A minibinder against a bacterial RNA-binding protein

The target is an RNA-binding protein from the Terrabacteria group, or possibly one domain of it: MQHTMTLQPKPFERIRKGQKTIEMRLYDSKRRQIQPGDTILFTCTASPYDTLTVQVQSLHIFPDFAALYAALPLTACGYTEEELPTASPDDMTQYYTPTQQKQCGVVGIRIVLMKSSCSDRPAQNAISC

The starting design is a 70-residue minibinder: GPSSLSPEMAIRLLLILIRLRRLSEILRSIAKSPDVSPETRREAREIIREITEIMAVLQEILGIDFGPNQ

The two are predicted to dock like this:
């Protein structure tokens, strides 16, 4: 099954470069449909023609982001080495409240990039306007 | 909500959502600063929680599936 999800530019580029291999989300009704072997089509908020297709390898479910951050490698979750000293599960509360986390749980989705489709600027050949 | 969301109103709400996400990131940076008092840090986290609830409603109205900026 293929799922469609949106990424902001920073996590989009980090997945495209292979640095981020775990996507973090609330384990809401939409994410509960995801199974290992499924694919995800990511679109980018700032560049809607840019897409990434990934395959889901595994799902890692936790009661909250505090538990997730204690269990999973944070660089795989998207943090750079420079960001690690200030990384905190509280970073995720601006997206998902403690109440939402308690009600739904949270998920780390381990992914492998299958292909990327990014718009290239056309060459500056005599192209009609 | 209302019978339909006009394209103009949808754009307005989307711009509000984008600004709220930016404001929340700024407040998160303040909450992480070693120079803020524990009271200021707690207040910033509470405001972030309130903004997050508002953004969840806006995302539902707009049918948007934004992810974290992580």
């Amino acid at each position: 099954m293929q799922h469609t999800m949106t990424l902001q530019p920073k996590p989009f580029e980090r997945i495209r470069k292979g640095q981020k291999t775990i996507e973090m989300r609330l384990y809401d009704s939409k994410r509960r449909q995801i199974q290992p072997g499924d694919t995800i089509l990511f679109t980018c908020t700032a560049s809607p023609y840019d897409t990434l297709t990934v395959q889901v390898q595994s799902l890692h479910i936790f009661p909250d982001f505090a538990a997730l951050y204690a269990a999973l490698p944070l660089t795989a979750c998207g943090y750079t080495e420079e960001e690690l000293p200030t990384a905190s599960p509280d970073d995720m509360t601006q997206y998902y409240t403690p109440t939402q986390q308690k009600q739904c749980g949270v998920v780390g989705i381990r992914i492998v990039l299958m292909k990327s489709s990014c718009s290239d600027r056309p060459a500056q050949n005599a192209i009609s306007c | 909500g209302p019978s339909s969301l006009s394209p103009e109103m949808a754009i307005r709400l989307l711009l509000i959502l984008i600004r709220l996400r930016r404001l929340s990131e700024i407040l998160r940076s303040i909450a992480k600063s070693p120079d803020v008092s524990p009271e200021t840090r707690r207040e910033a986290r509470e405001i972030i929680r309130e903004i997050t609830e508002i953004m969840a409603v806006l995302q539902e109205i707009l049918g948007i599936d934004f992810g974290p900026n992580q």

The binder sits on the target with two helices and a C-terminal tail. Ser24, Glu25 and Arg28 of its first helix, with Ile48 and Thr52 of its second, gather around the target's Gln94, while its Lys32 pairs with the target's Asp91. The tail, Asp65 to Gln70, runs from the target's Arg25, Lys30 and Arg31 past Gln8 and Tyr95 to Lys20.

All structures and outcomes here come from computation, with no assay behind them. Each variant is built on the incumbent, the best design so far, and compared with it.

Asn69Tyr, in the binder's tail, is predicted to diminish binding. The tyrosine still lies against the target's Gln8 and keeps the backbone hydrogen bond to Tyr95, but the backbone bond to Lys10 gives way to simple packing. The bulky ring may shift the tail enough to break it.

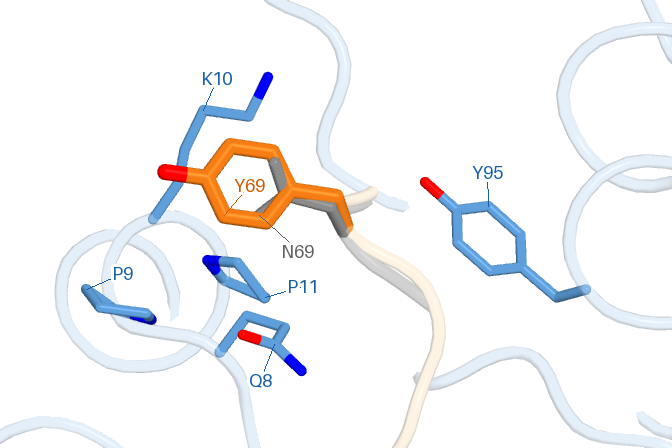
Asn69Tyr near the target's Gln8, Lys10 and Tyr95, with the old side chain gray, the new one orange and target residues blue. Throughout, dashed lines are the polar contacts of just the one model drawn; the text follows the consensus of the predictions, so the two can differ.

With Ala56Ile, in the second helix, predicted binding is stronger. Alanine only grazes the target's Gln100, whereas isoleucine reaches far enough to pack against it. That added surface plausibly outweighs some contacts lost by the binder's Arg28 and Thr52. This variant becomes the incumbent.

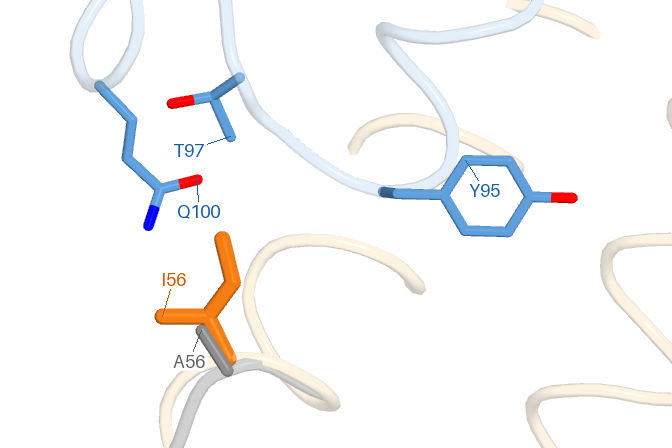
Ala56Ile with the target's Tyr95, Thr97 and Gln100.

Arg21Pro, Glu25Arg and Arg45Tyr together weaken predicted binding. Proline gains contact with the target's Tyr95, but the arginine at binder position 25 loses the glutamate's hydrogen bonds to the target's Gln94 and Tyr95, and the new tyrosine makes no lasting contact. Proline also tends to strain a helix, so the blame cannot be assigned.

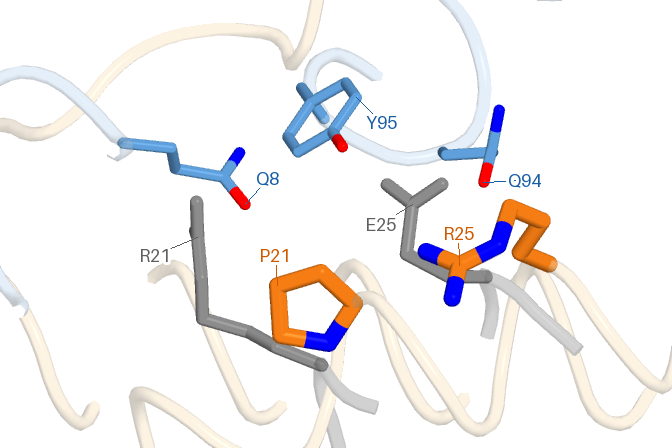
Arg21Pro and Glu25Arg with the target's Gln8, Gln94 and Tyr95.

Asp65Leu, in the tail, is predicted to diminish binding sharply. The aspartate forms salt bridges with the target's Arg25 and Arg31, and without it the binder has no reliable placement. A greasy side chain probably suits this basic patch poorly.

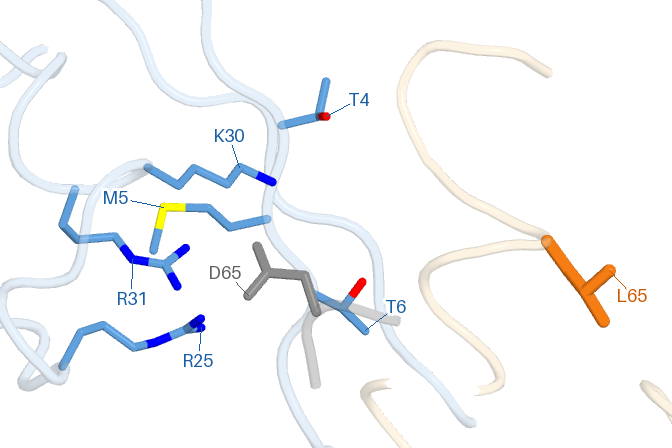
Asp65Leu, laid onto the earlier design's pose, near the target's Arg25, Lys30 and Arg31.

For Ser24Trp, in the first helix, predicted binding is much weaker. The small serine fits against the target's Gln94 and hydrogen-bonds to it. With tryptophan the modelled complex becomes uncertain, and my reading is that the indole has too little room.

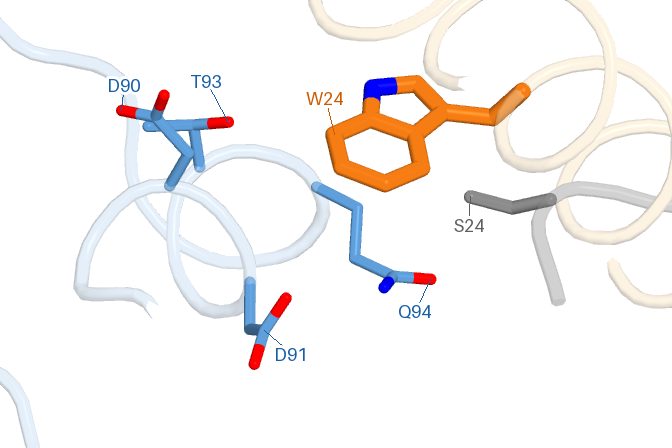
Ser24Trp with the target's Asp90, Asp91, Thr93 and Gln94.

Phe66Asn gives weaker predicted binding. The tail's phenylalanine rests on the target's Thr45, while asparagine merely brushes that residue and its surroundings. Hydrogen bonds from the binder's Ser24 and Glu25 also disappear, though others form elsewhere. A small amide seems a poor substitute for the nonpolar ring.

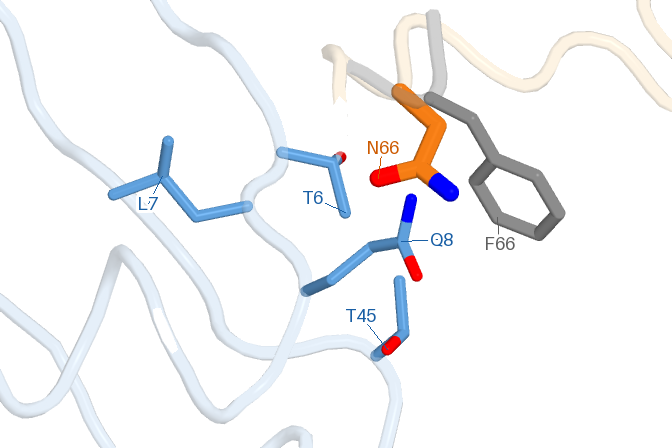
Phe66Asn with the target's Thr6, Leu7, Gln8 and Thr45.

Glu25Leu is predicted to diminish binding greatly. Leucine cannot make the glutamate's hydrogen bonds to the target's Gln94 and Tyr95, which may matter in this incumbent, but no dependable pose emerges to check that against.

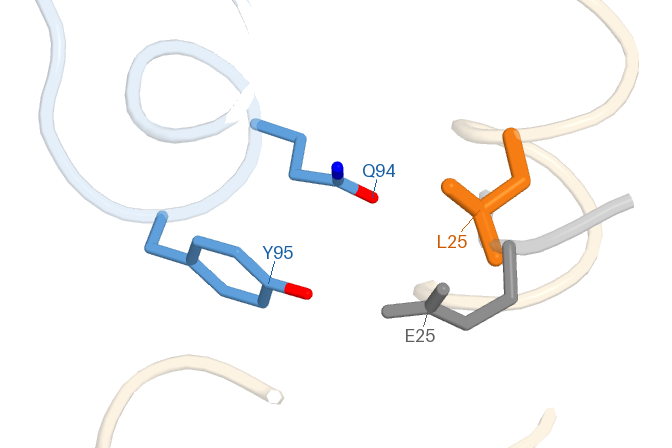
Glu25Leu with the target's Gln94 and Tyr95.

Combining Asp65Gln, Pro68Met and Gln70Trp in the tail leaves predicted binding far weaker. The binder gives up the charge that pairs with the target's arginines, the proline nestled among the target's Arg25, Met92, Tyr95 and Tyr96, and the glutamine lying on its Met24 and Tyr79. The resulting placement is too uncertain to show which loss matters most.

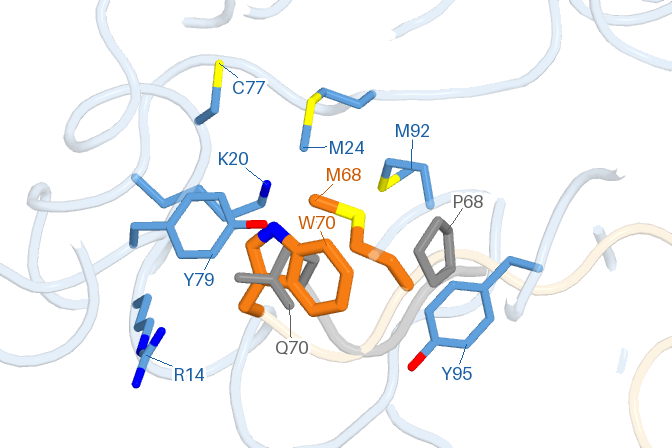
Gln70Trp and Pro68Met near the target's Lys20, Met24, Tyr79, Met92 and Tyr95.

Asp65Ser is predicted to diminish binding. The salt bridges to the target's Arg25 and Arg31 vanish, leaving a faint touch on its Thr6. Serine costs less than leucine did, which suggests that a small polar group is easier to accommodate but cannot stand in for the charge.

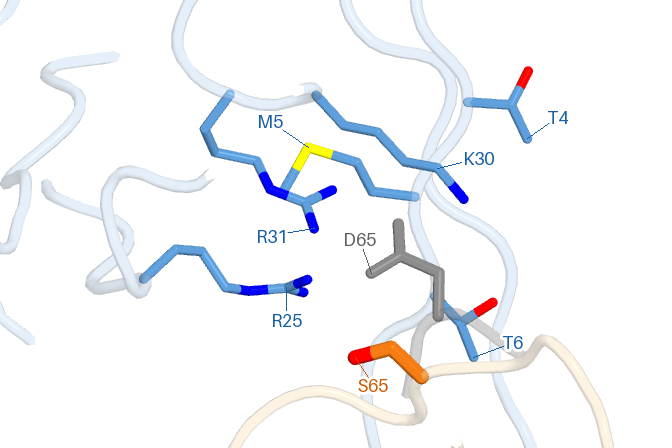
Asp65Ser near the target's Thr6, Arg25 and Arg31.

With Ser4Asp, Ile26Gly and Asp35Lys, predicted binding is weaker. None of these binder positions holds a steady contact before or after, so direct contacts do not explain the result. Glycine might loosen the first helix, and the binder's neighboring Glu25 does lose its bond to the target's Tyr95, but that is conjecture.

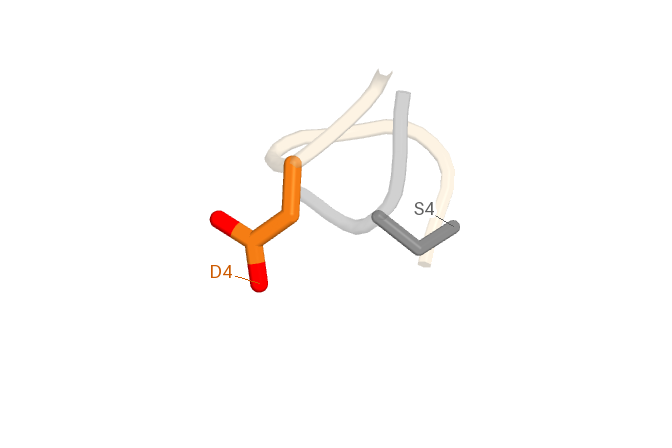
Ser4Asp, with the old binder laid onto the new pose and no target residue close enough to draw.

Glu25Leu, Arg28Thr and Pro68Ser jointly lower predicted binding. Leucine only skims the target's Tyr95, while threonine hydrogen-bonds to its Gln94. Serine gains a backbone bond to the target's Gln8 but loses the proline's packing on Arg25 and Tyr96. The drop is smaller than for Glu25Leu alone, so the cost of that leucine apparently depends on its company.

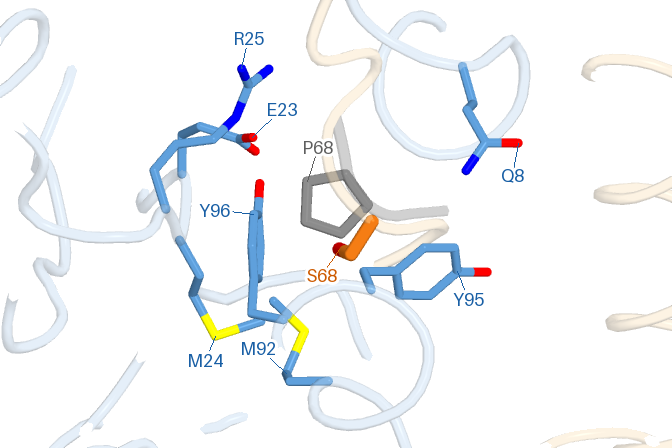
Pro68Ser near the target's Gln8, Arg25, Met92, Tyr95 and Tyr96.

Phe66His also yields weaker predicted binding. Histidine keeps the contact with the target's Thr45 and adds Thr6, while the binder's Glu25 loses its bond to the target's Gln94. The local contacts hardly explain the decline, though with the asparagine result it suggests a preference for a nonpolar ring.

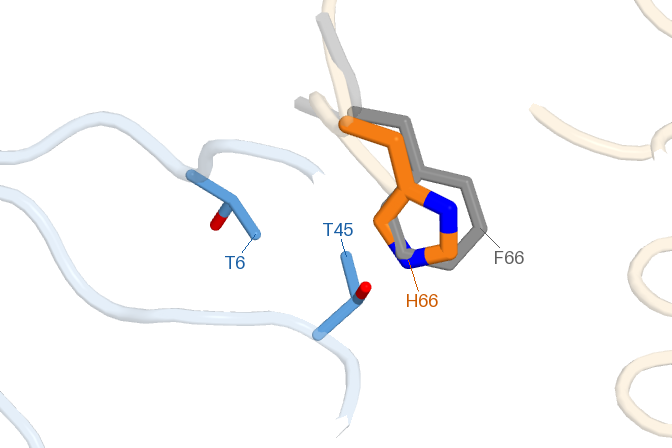
Phe66His with the target's Thr6 and Thr45.

Arg28Asn, in the first helix, is predicted to boost binding greatly. The arginine hydrogen-bonds to the target's Tyr95 but brings its positive charge near the target's Lys10. The short, neutral asparagine removes that likely repulsion, hydrogen-bonds to the target's Asp91 and still packs on Gln94. The binder's Thr52 regains its hold on the target's Thr93, Tyr96 and Thr97, while its Ser24 and Glu25 lose their hydrogen bonds, which therefore look dispensable in this setting. The new incumbent carries Ile56 and Asn28.

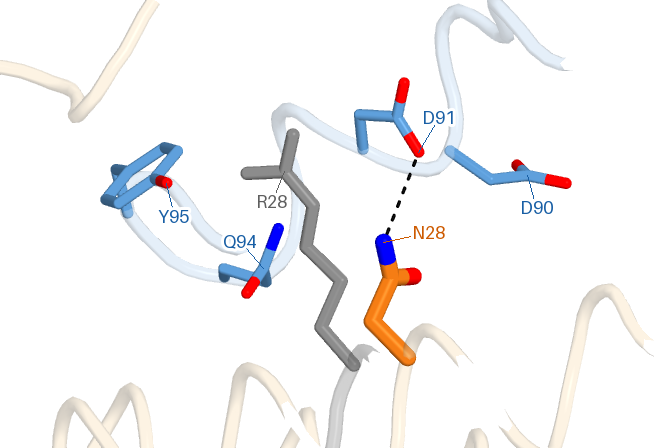
Arg28Asn with the target's Asp90, Asp91, Gln94 and Tyr95.

Predicted binding is much weaker with Pro38Glu, Ile56Ala and Gly67Pro. Binder position 38 stays away from the target, and alanine gives back the packing on the target's Gln100. The tail's new proline touches the target's Thr6, Leu7, Gln8 and Thr45, but the binder's Phe66 comes off Thr45. Undoing Ile56 probably contributes, and proline may impose an awkward backbone where glycine is flexible.

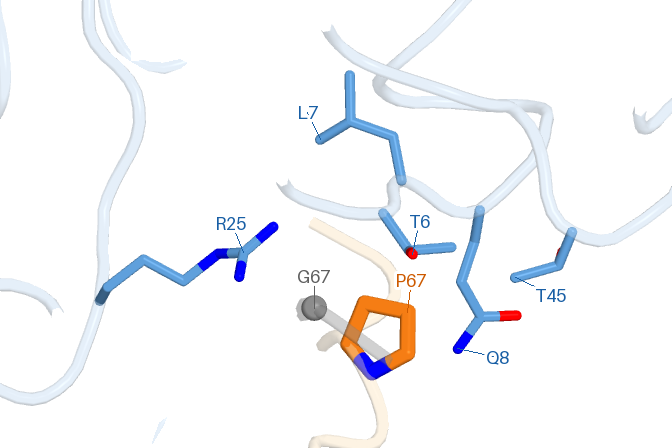
Gly67Pro near the target's Thr6, Leu7, Gln8 and Thr45.

Arg21Gln, Leu23Glu and Leu58Ile together are predicted to boost binding. In the first helix, glutamine turns a glancing contact with the target's Gln8 into a hydrogen bond, and the binder's Phe66 now packs on Gln8 too. The other replacements make no steady contact. Glutamine is the visible candidate, but it is not tested alone, and all three pass into the incumbent.

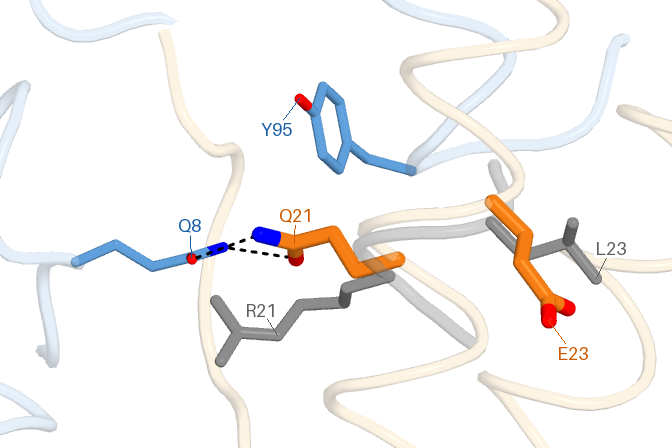
Arg21Gln and Leu23Glu with the target's Gln8 and Tyr95.

For Glu25Asn, Ile56Met and Asn69Glu, predicted binding is weaker. The new asparagine hydrogen-bonds to the target's Gln94, and methionine packs on its Gln100, which isoleucine only grazes in this incumbent. However, glutamate at binder position 69 loses the packing on the target's Gln8 and the backbone bond to Lys10. That echoes Asn69Tyr, although the replacements cannot be separated here.

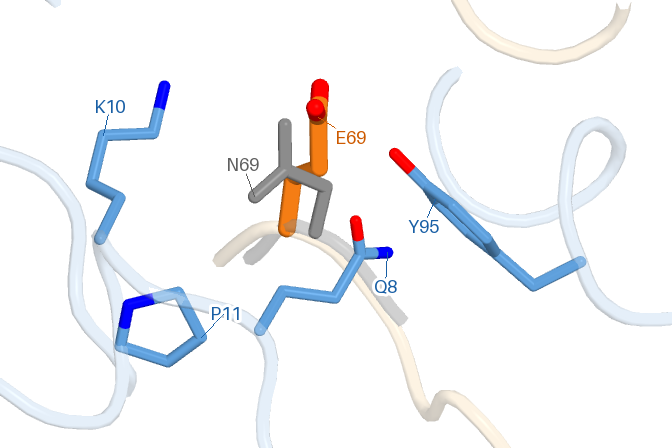
Asn69Glu near the target's Gln8, Lys10 and Tyr95.

Gln21Asn, Pro68Tyr and Asn69Met are predicted to diminish binding severely. Asparagine keeps the bond to the target's Gln8 and adds one to Tyr95. Tyrosine reaches the target's Lys20, Glu23 and Met24 but leaves Arg25 and Tyr96, and methionine loses the backbone bonds to the target's Lys10 and Tyr95. The binder's Thr52 also loses part of its grip. The new hydrogen bonds apparently cannot make up for a displaced tail.

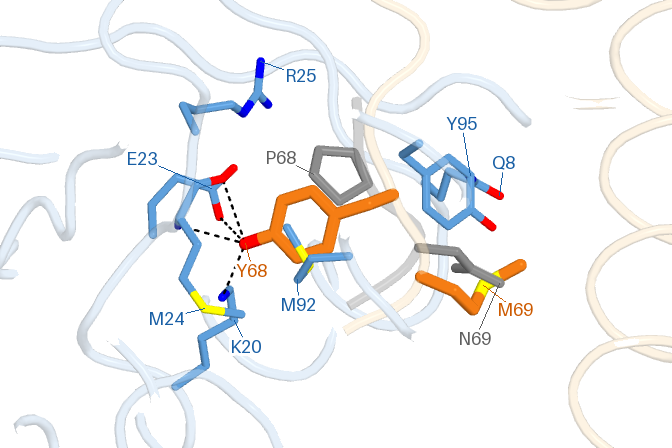
Pro68Tyr and Asn69Met near the target's Gln8, Lys20, Glu23, Met24 and Tyr95.

The best design carries Arg21Gln, Leu23Glu, Arg28Asn, Ala56Ile and Leu58Ile. Its modelled interface is confident, and its predicted binding is far stronger than that of the start: GPSSLSPEMAIRLLLILIRLQRESEILNSIAKSPDVSPETRREAREIIREITEIMIVIQEILGIDFGPNQ

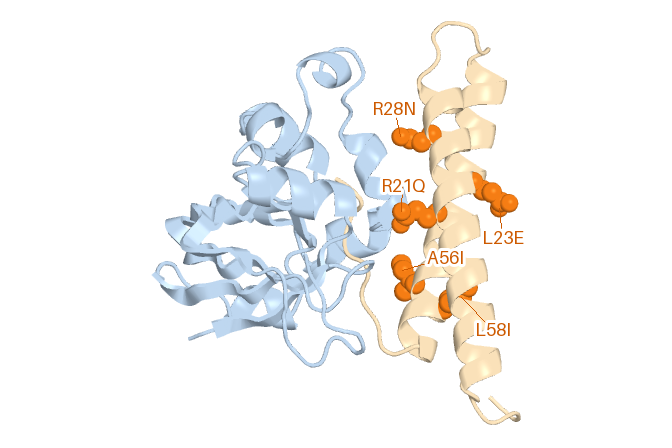
The final complex, with the target pale blue, the binder pale orange and side chains that differ from the start as orange spheres.

Along the target's Asp91 to Gln100 stretch, the predictions favor a close fit from the binder's helices. That means a short, neutral hydrogen-bonding residue at position 28, where asparagine outdoes arginine, a small serine at 24, and isoleucine over alanine at 56. The binder's Lys32, Ile48 and Thr52 also carry this interface, though none is varied. Glutamine at binder position 21 appears to suit the target's Gln8, with the caveat that it arrives in a group. Glutamate remains the safest choice at binder position 25, even without persistent hydrogen bonds.

In the tail, the predictions favor the original chemistry: a negative charge at 65 for the target's Arg25 and Arg31, a nonpolar ring at 66 for its Thr45, and a compact asparagine at 69, with backbone bonds to the target's Lys10 and Tyr95. The binder's Gly67, Pro68 and Gln70 also look worth keeping, although they are replaced only in combinations. The things to avoid are a neutral residue at 65, bulk at 24 or 69, positive charge at 28 near the target's Lys10, and probably glycine or proline within the first helix. Extra contacts alone are a poor guide, since several variants gain them and are still predicted to bind more weakly.